# Antibody Fv design against ribosomal silencing factor RsfS

The target was RsfS, a bacterial protein that binds the large ribosomal subunit and keeps it from joining the small one. Its site comprised a loop with exposed hydrophobic side chains, a strand surface mixing nonpolar and acidic residues, and a helical patch of tyrosine and leucine. All structures and changes in binding described here were predicted by computation, not measured.

Target sequence: MEGAILARRIVDLLADRQAEDILLLDIGKVTLFADYFVIASAETTRQMRALCDALDSELAKDGITPYGREGEPDSGWILLDLGDVIVHIFAPDERNFYDLEGLYRAATPVVRIQ

Starting Fv: VH: DVQLQESGPSLVKPSQTLSLTCSVTGDLIILNVWSWIRKFPGNRLEYMGYVYWYGSAYYNPSLKSRISITRDTSKNQYYLDLNSVTTEDTATYYCANLDQGYWGQGTLVTVSA VL: DIVLTQSPATLSVTPGNSVSLSCRASQSIDDDLHWYQQKSHESPRLLIKFASTRMSGIPSRFSGSGSGTDFTLSINSVETEDFGMYFCQQTKGNTLTFGGGTKLEIK

This is the structural model for those sequences.
């Protein structure tokens, strides 16, 4: 599946599962190693786990196995490495603290869903 | 600023494992990707592989049976292991953050009996 | 693997003159081509990324152009500090590869 199509599908899944403040960034001109970030917020550990479970289920249907995964729902930051697409799910405080959007301000926003 | 420094043996015997460490200091970006590159005599560069800070790694297929790239984020260190070396593995080895253009100074490793 | 062919292998130039270095890819790599300088006993230095984006701190006399398979690094009014090796590198393929290099030397 092409990275742009995969990234938009993940945005739609996260929106359907009521993740907050979803941002799709085109980072292909900022890093050599990936094309997109998908960044979203989850208010609770339970919601974060539900989002991760939903992502795993949908990716399995397409035969996509993540290259890597980091963090636990109670850590406030989950990373899912899909190769061309890297998914970040944050608790709100951790999102503000780490400020990936500011670190990657040279990237092109593609989609924003509040 | 970010600074990278390679360390390890300068001489390794054939059939042994070449083990190098990249030590990183300075302001690190959370989503760092750390690469190993080598330069052979005659100025040919070969990309060996990389590791993300969270442990996902990629290896050049020409090396994949012999190479391992790992990390210890608590020490800000990244490691290269290259097994079963031959004299053709003699090269200057660099660690690098290619996205930001930071390279170590390079370390010459000679493989000789 | 995507092969990058740099030409010429050696380029002799008098300081003050301008030069162009060529890098050709064995298949289209869009603009996923990057240029490095390496002087004797130094580490490679990234000059240009994505064919034409000059890195911060790189003098404006360096410029890159091209897309697809044909790429050029231009150095306008070469200075004595510019002599050394120049490598192109691609990131389109699954394995990153480098060109064989062009040596820029004083005429």
């Amino acid at each position: 599946m092409e990275g742009a199509i995969l990234a938009r599908r993940i945005v739609d899944l996260l929106a359907d599962r009521q993740a907050e403040d979803i941002l799709l960034l085109d980072i292909g001109k900022v890093t050599l190693f990936a094309d997109y970030f998908v960044i979203a917020s989850a208010e609770t550990t339970r919601q974060m786990r539900a989002l991760c479970d939903a992502l795993d289920s949908e990716l399995a249907k397409d035969g996509i196995t993540p290259y890597g995964r980091e963090g636990e729902p109670d850590s406030g930051w989950i990373l899912l490495d899909l190769g061309d697409v890297i998914v970040h799910i944050f608790a709100p405080d951790e999102r503000n603290f780490y400020d990936l959007e500011g670190l990657y301000r040279a990237a092109t926003p593609v989609v924003r869903i509040q | 600023d970010v600074q990278l420094q390679e360390s390890g043996p300068s001489l390794v015997k054939p059939s042994q494992t070449l083990s190098l460490t990249c030590s990183v200091t300075g302001d690190l970006i959370i989503l760092n990707v750390w690469s190993w590159i080598r330069k052979f005599p005659g100025n040919r560069l070969e990309y060996m592989g990389y590791v993300y800070w969270y442990g996902s790694a990629y290896y050049n297929p020409s090396l994949k049976s012999r190479i391992s790239i790992t990390r210890d984020t608590s020490k800000n260190q990244y490691y290269l292991d290259l097994n079963s070396v031959t004299t053709e593995d003699t090269a200057t080895y660099y660690c690098a953050n290619l996205d930001q253009g930071y390279w170590g100074q390079g370390t010459l490793v000679t493989v000789s009996a | 693997d995507i092969v990058l062919t740099q030409s010429p292998a050696t380029l002799s130039v008098t300081p003050g003159n301008s030069v162009s270095l060529s890098c050709r890819a064995s298949q289209s790599i869009d603009d996923d081509l990057h240029w490095y300088q390496q002087k004797s006993h130094e580490s490679p230095r990234l000059l240009i990324k994505f064919a034409s984006t000059r890195m911060s701190g790189i003098p404006s006399r360096f410029s890159g152009s091209g897309s697809g398979t044909d790429f050029t690094l231009s150095i306008n009014s070469v200075e004595t500090e510019d002599f050394g090796m120049y490598f192109c590198q691609q990131t389109k393929g699954n394995t990153l590869t480098f060109g064989g290099g062009t040596k820029l030397e004083i005429k």

Numbering runs sequentially along each chain, without an antibody numbering scheme. Binder residues are marked heavy or light, and unmarked residues belong to the target. Each trial was made on, and compared with, the parent sequence, meaning the best design up to that point.

## The L32–F33 loop and the helical patch

Trial 1 combined heavy Y50F and heavy L98P, and the pair was predicted to be damaging. Heavy Y50, in CDR-H2, had rested against F33, while heavy L98, in CDR-H3, lay across L32 and F33. The variant could not be placed reliably on the target. Proline offers less reach than leucine and constrains the backbone, which may have mattered, but its effect was not separated from the loss of the tyrosine hydroxyl.

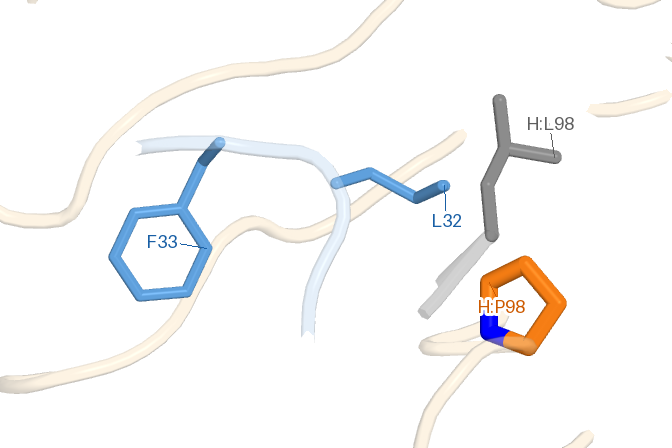
Heavy L98P beside L32 and F33, with the old side chain in gray, the new one in orange and target residues in blue. The close-ups each come from a single predicted structure, whose polar contacts are dashed; the discussion ignores those that don't recur across predictions.

Trial 2 made the CDR-H1 swap heavy I30L, which was predicted to be tolerated, with no real change. The isoleucine had touched W77 and Y98, whereas the leucine met L103. Heavy L31 also left F37 and H88, and heavy W53 left L79. One hydrophobic arrangement apparently substituted for another, and the parent sequence was kept.

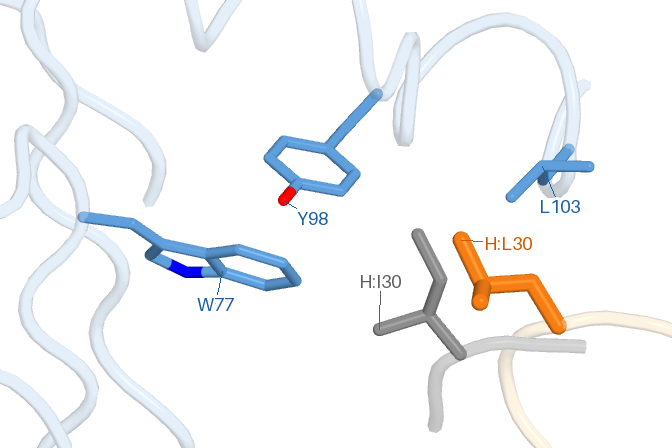
Heavy I30L with W77, Y98 and L103.

In trial 3, heavy L31W with heavy D99K was expected to give a much weaker binder. Heavy L31 had nestled among F37, H88, L100 and Y104. Heavy D99, in CDR-H3, had hydrogen-bonded to T31 and the L32 backbone while lying against T31 and F33. No dependable complex emerged. Tryptophan may have been too large, or lysine unable to replace a short hydrogen-bond acceptor.

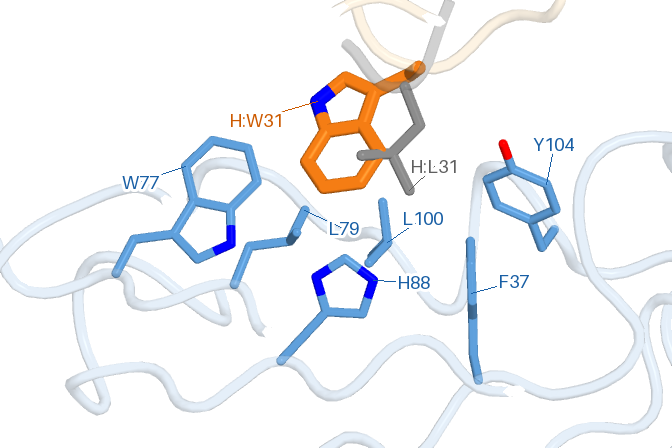
Heavy L31W with F37, H88, L100 and Y104 among the surrounding residues.

## The strand surface and CDR-H2

Heavy Y54S, the only swap in trial 4, was predicted to be highly advantageous. The tyrosine had spread over E70, L79 and D81 and hydrogen-bonded to D81. Serine kept that bond with a far smaller side chain. CDR-H1 contacts shifted too: heavy L28 took over Y98 from heavy I30, and heavy L31 traded F37 and H88 for L103 and a backbone hydrogen bond to Y104. Removing the ring probably let the heavy chain settle differently while still offering the acid a hydroxyl. This became the parent sequence.

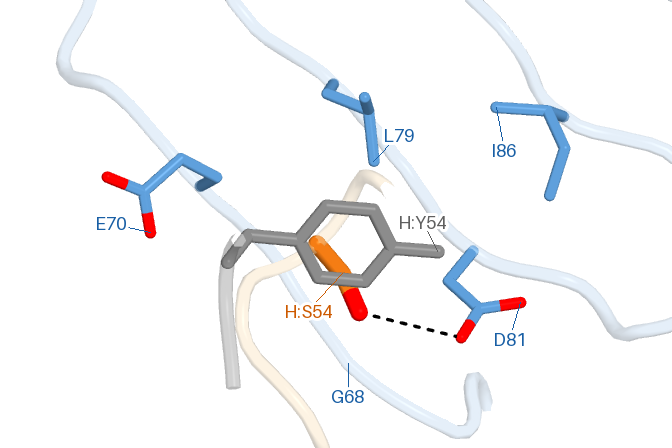
Heavy Y54S near E70, L79 and D81.

Trial 5 paired heavy S56H with heavy D99M and was predicted to be severely damaging. Heavy S56 had only grazed Y67, whereas heavy D99 had bonded to the target loop. The new complex was too uncertain to interpret. Methionine cannot reproduce a carboxylate's hydrogen bonds, a plausible cost, though the larger histidine may also have interfered.

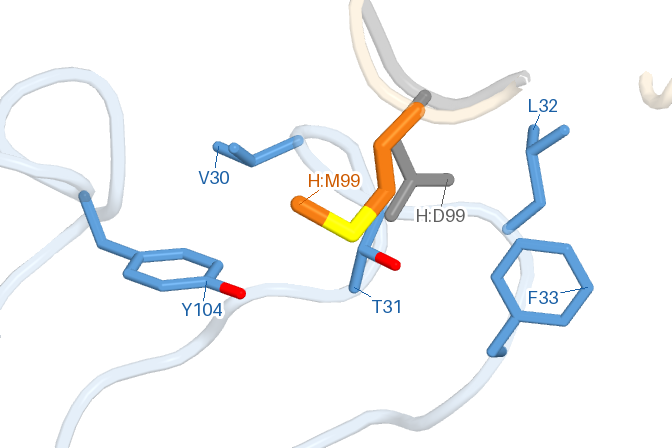
Heavy D99M beside T31, L32 and F33.

A much weaker binder was expected from trial 6, which introduced heavy Y50F and heavy W53A. In this parent sequence, heavy W53 contacted T31, F33, A34, F37 and I86 and hydrogen-bonded to Y104. Alanine gave all this up and merely brushed E70. Heavy L31 lost L103 and Y104, and heavy Y52 lost its bond to the G83 backbone, although light F50 gained V30. Since heavy F50 still met F33, the missing indole was the likelier cause.

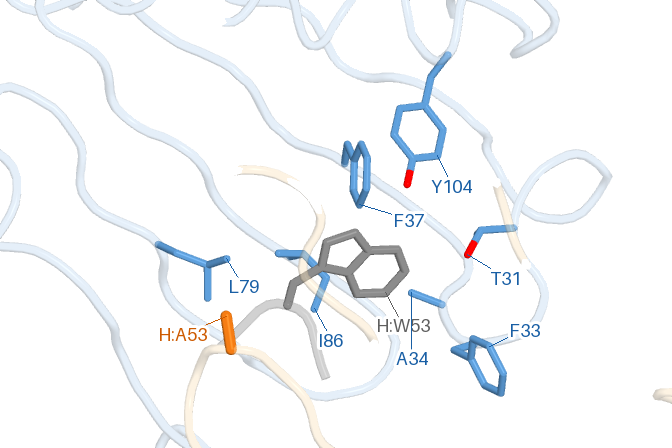
Heavy W53A with T31, F33, A34, F37, I86 and Y104.

## Heavy and light contacts around L32 and F33

Trial 7 brought together heavy L28E, heavy L98N and light T91V, a set predicted to be very damaging. Heavy L28 had lain against Y98, heavy L98 against L32 and F33, and light T91, in CDR-L3, against L32. No trustworthy pose was obtained. Making both leucines polar probably suited their hydrophobic partners poorly, but no individual swap could be blamed.

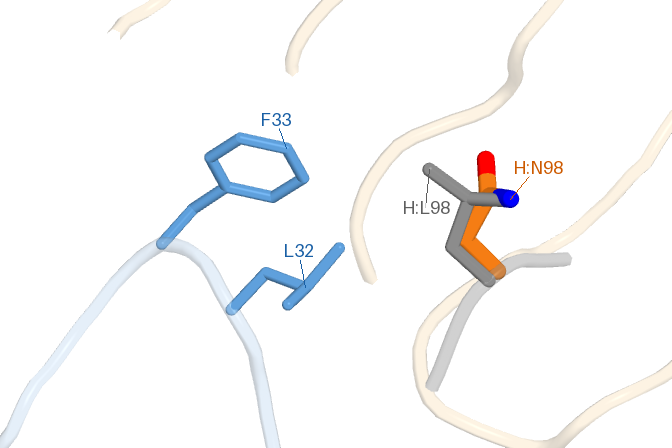
Heavy L98N next to L32 and F33.

With heavy Y50A and heavy D99Q, trial 8 was expected to be a far weaker binder. The predicted placement was unreliable, so only the old contacts offered clues. Alanine removed a ring that had covered F33. Glutamine can form hydrogen bonds, but it is longer than aspartate and uncharged, and may have fitted T31 and the L32 backbone less well.

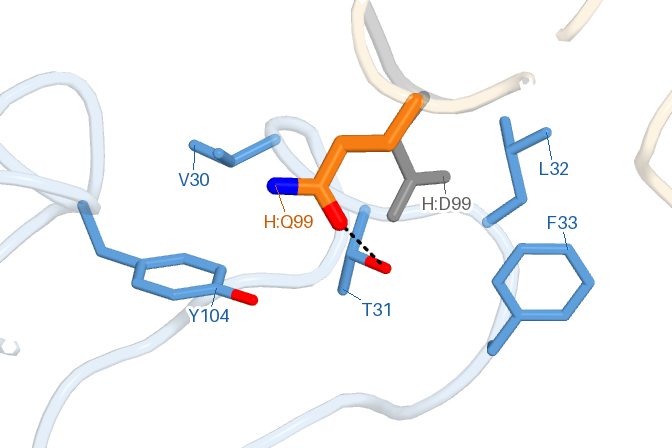
Heavy D99Q beside T31, L32 and F33.

Trial 9 changed only heavy V33I, in CDR-H1, and was predicted to be strongly damaging. Both side chains touched F33, but heavy L98 lost contact with L32. The added carbon may have crowded a tight junction and disturbed its neighbour, although so small a contact change did not fully explain the size of the effect.

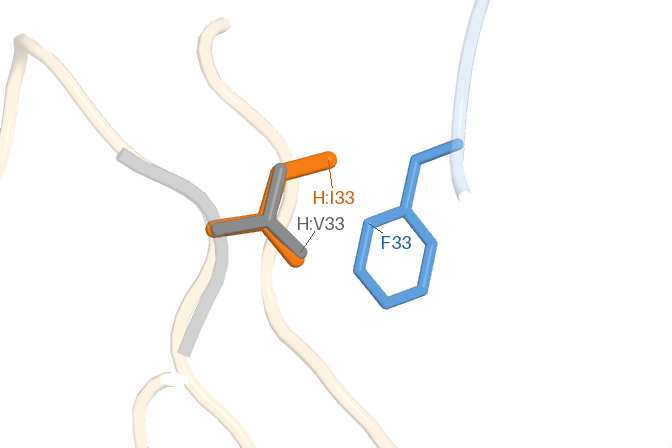
Heavy V33I against F33.

In trial 10, light D32K and light T91S were together predicted to be advantageous. Light D32, in CDR-L1, had no stable partner, and the lysine came just within reach of D35. Light S91 kept the threonine's contact with L32. Replacing a negative charge near a target acid may have helped, as may trimming a methyl group, but the contacts changed too little to decide. Both swaps entered the parent sequence.

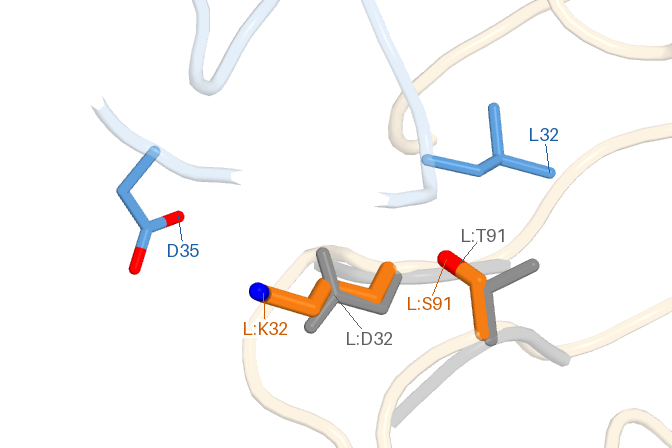
Light T91S and light D32K with L32 and D35.

Trial 11, carrying heavy L31I, light S91N and light L96F, was expected to be a weaker binder. Heavy I31 retained W77 and L103 and reached L100, but lacked the leucine's Y98 contact and backbone bond to Y104. Light N91 added a bond to the L32 backbone, light F96 touched L32 as well as F33, and heavy S54 gained G68. These additions brought no net benefit, perhaps because the Y104 bond was lost or the target loop became crowded.

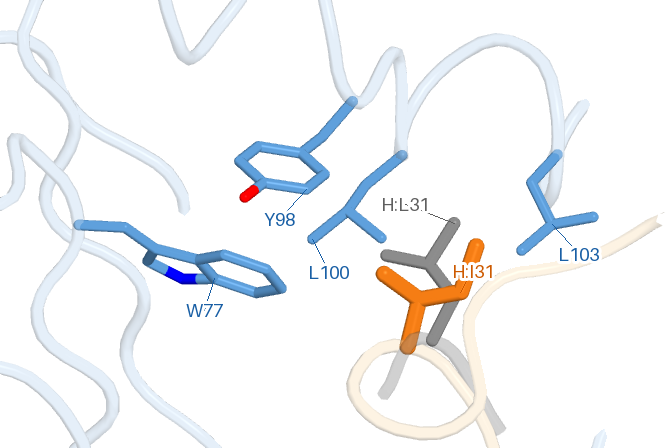
Heavy L31I among W77, Y98, L100 and L103.

## The region around D81 and Y104

Trial 12 placed tyrosines side by side with heavy W53Y and heavy S54Y, and was predicted to be highly damaging. Heavy Y53 kept F37 and the Y104 bond but moved from T31, F33, A34 and I86 toward W77, L79 and H88. Heavy S54 had only skimmed the strands in this parent sequence, whereas the tyrosine lay on E70, G71 and W77 and bonded to S75 and the W77 backbone. New bonds to D81 and E70 formed nearby, but heavy L31 lost its bond to Y104. The rings seemed to draw CDR-H2 across the strands at the expense of its hold on the loop.

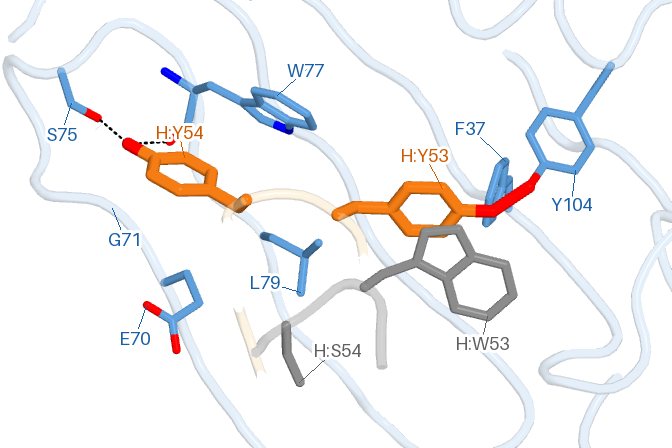
Heavy W53Y and heavy S54Y with F37, E70, S75, W77, L79 and Y104.

Trial 13 combined heavy L31F, heavy Y52S and heavy Q100W, and a stronger binder was expected. Heavy F31 preserved W77, Y98 and the backbone bond to Y104, exchanging L103 for L100. Heavy Y52 had touched F33, D81 and I86 and bonded to the F33 and G83 backbones, while serine simply bonded to D81. In CDR-H3, heavy Q100 had scarcely reached L103, but tryptophan lay against V30 and Y104. Heavy S54 also gained G68, and framework residue heavy R71 formed a salt bridge with E70. Less bulk beside D81 and more aromatic surface elsewhere may have worked together. All three swaps were carried forward.

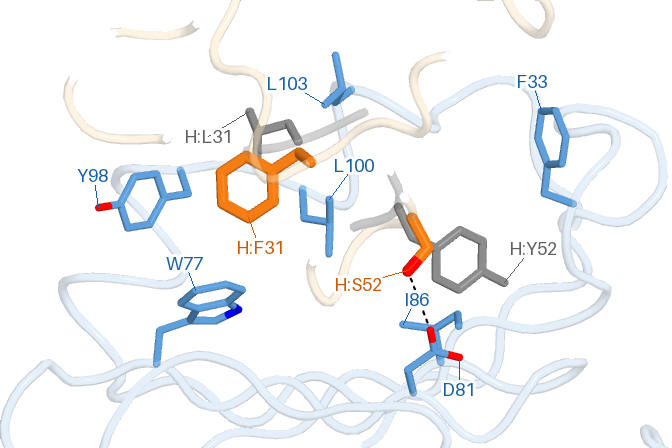
Heavy L31F and heavy Y52S with F33, W77, D81, Y98 and L100.

Heavy S52T, in trial 14, was predicted to be tolerated and essentially neutral. Threonine made the same hydrogen bond to D81, suggesting that a small hydroxyl side chain sufficed and an extra methyl group added nothing. The parent sequence kept serine.

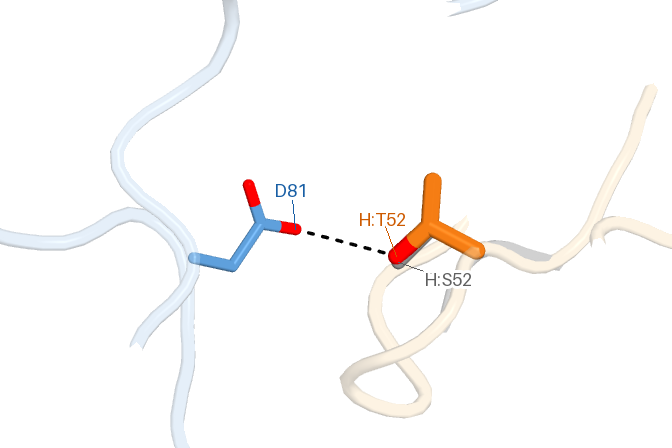
Heavy S52T beside D81.

## CDR-H3 and the edges of the site

Trial 15 made heavy L98W and heavy D99V, which were predicted to be damaging. The tryptophan touched V30, T31 and L32 but lost the leucine's hold on F33. Valine lay against V30 and T31 without the aspartate's hydrogen bonds or F33 contact. Heavy W100 lost V30 and Y104, and light K49 switched its backbone partner from V30 to K29. The added hydrophobic surface apparently could not replace the earlier fit.

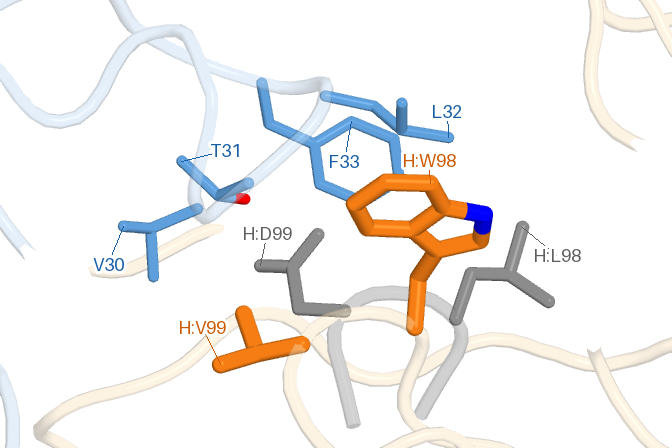
Heavy L98W and heavy D99V along V30, T31, L32 and F33.

Trial 16 paired heavy W100R with light K92Y and was predicted to be tolerated, leaving binding about level. Arginine exchanged the tryptophan's contacts with V30 and Y104 for contact with L103 and a bond to its backbone. Neither side chain at light 92 engaged the target consistently. Heavy 100 thus seemed able to use either of two neighbouring surfaces, and the parent sequence stayed unchanged.

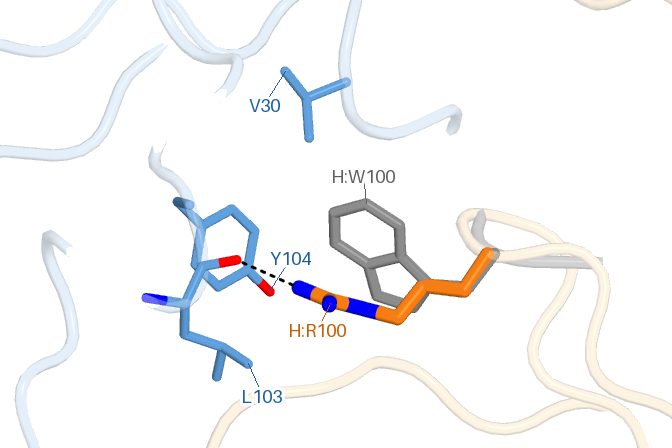
Heavy W100R with V30, L103 and Y104.

The swaps in trial 17 were heavy V33L, heavy S54Y and heavy S56I, and the result was expected to be a much weaker binder. Heavy L33 still touched F33. Heavy Y54 lay on L79, abandoning G68 and the D81 bond, while heavy I56 exchanged a bond to the Y67 backbone for contact with G68 and E70. Heavy S52 lost D81, and heavy W53 shifted from T31 and F33 toward W77. A salt bridge from light K32 to D35 and a bond from light N94 to Y67 did not compensate. Added bulk had probably displaced CDR-H2.

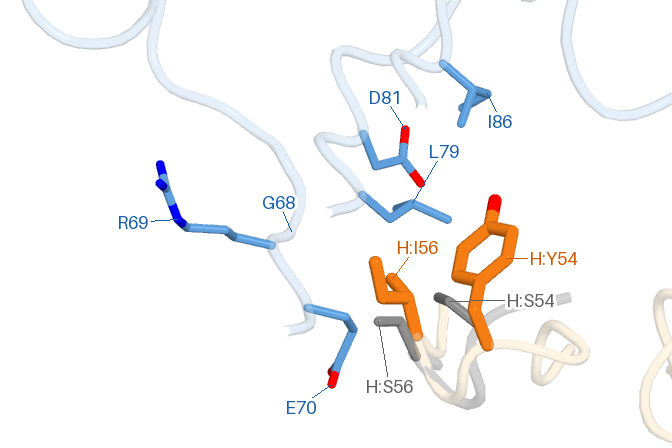
Heavy S54Y and heavy S56I near G68, E70, L79 and D81, with the old binder overlaid on the new pose.

## The resulting interface

The best design came from trial 13 and was expected to be a far stronger binder than the start, with a confidently predicted interface. It carried heavy L31F, Y52S, Y54S and Q100W, together with light D32K and T91S.

Final Fv: VH: DVQLQESGPSLVKPSQTLSLTCSVTGDLIIFNVWSWIRKFPGNRLEYMGYVSWSGSAYYNPSLKSRISITRDTSKNQYYLDLNSVTTEDTATYYCANLDWGYWGQGTLVTVSA VL: DIVLTQSPATLSVTPGNSVSLSCRASQSIDDKLHWYQQKSHESPRLLIKFASTRMSGIPSRFSGSGSGTDFTLSINSVETEDFGMYFCQQSKGNTLTFGGGTKLEIK

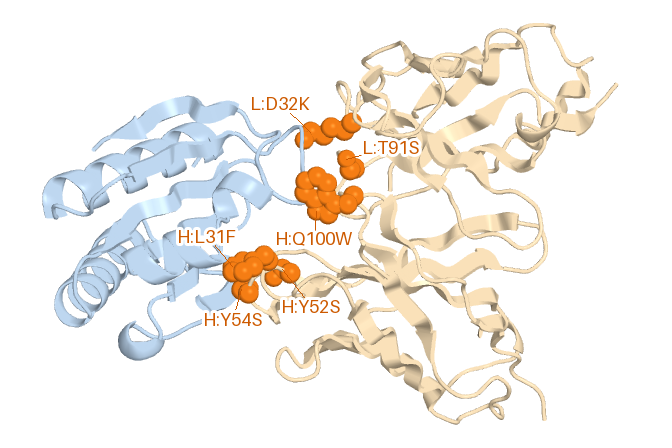
The final complex, with the target in pale blue, the binder in pale orange and side chains differing from the start as orange spheres.

The predictions favored a close enclosure of L32 and F33, formed by heavy V33, Y50 and L98 with light H34, F50, S91 and L96. Heavy D99 supplied hydrogen bonds to this loop, and light D31 paired with K29. Heavy W53 linked the loop to F37, I86 and Y104, while phenylalanine at heavy 31 suited W77, Y98 and L100. Beside D81, the predictions favored small hydroxyl side chains: serine at heavy 54 and serine or threonine at heavy 52. Heavy 30 accepted isoleucine or leucine, and heavy 100 tryptophan or arginine.

The clearest things to avoid, judging from single swaps, were tyrosine at heavy 54 and isoleucine at heavy 33. Every variant replacing heavy Y50, W53, L98 or D99 was also predicted to bind more weakly, though each carried other swaps. Overall, the predictions favored preserving the fit around the target loop over adding contacts at its expense.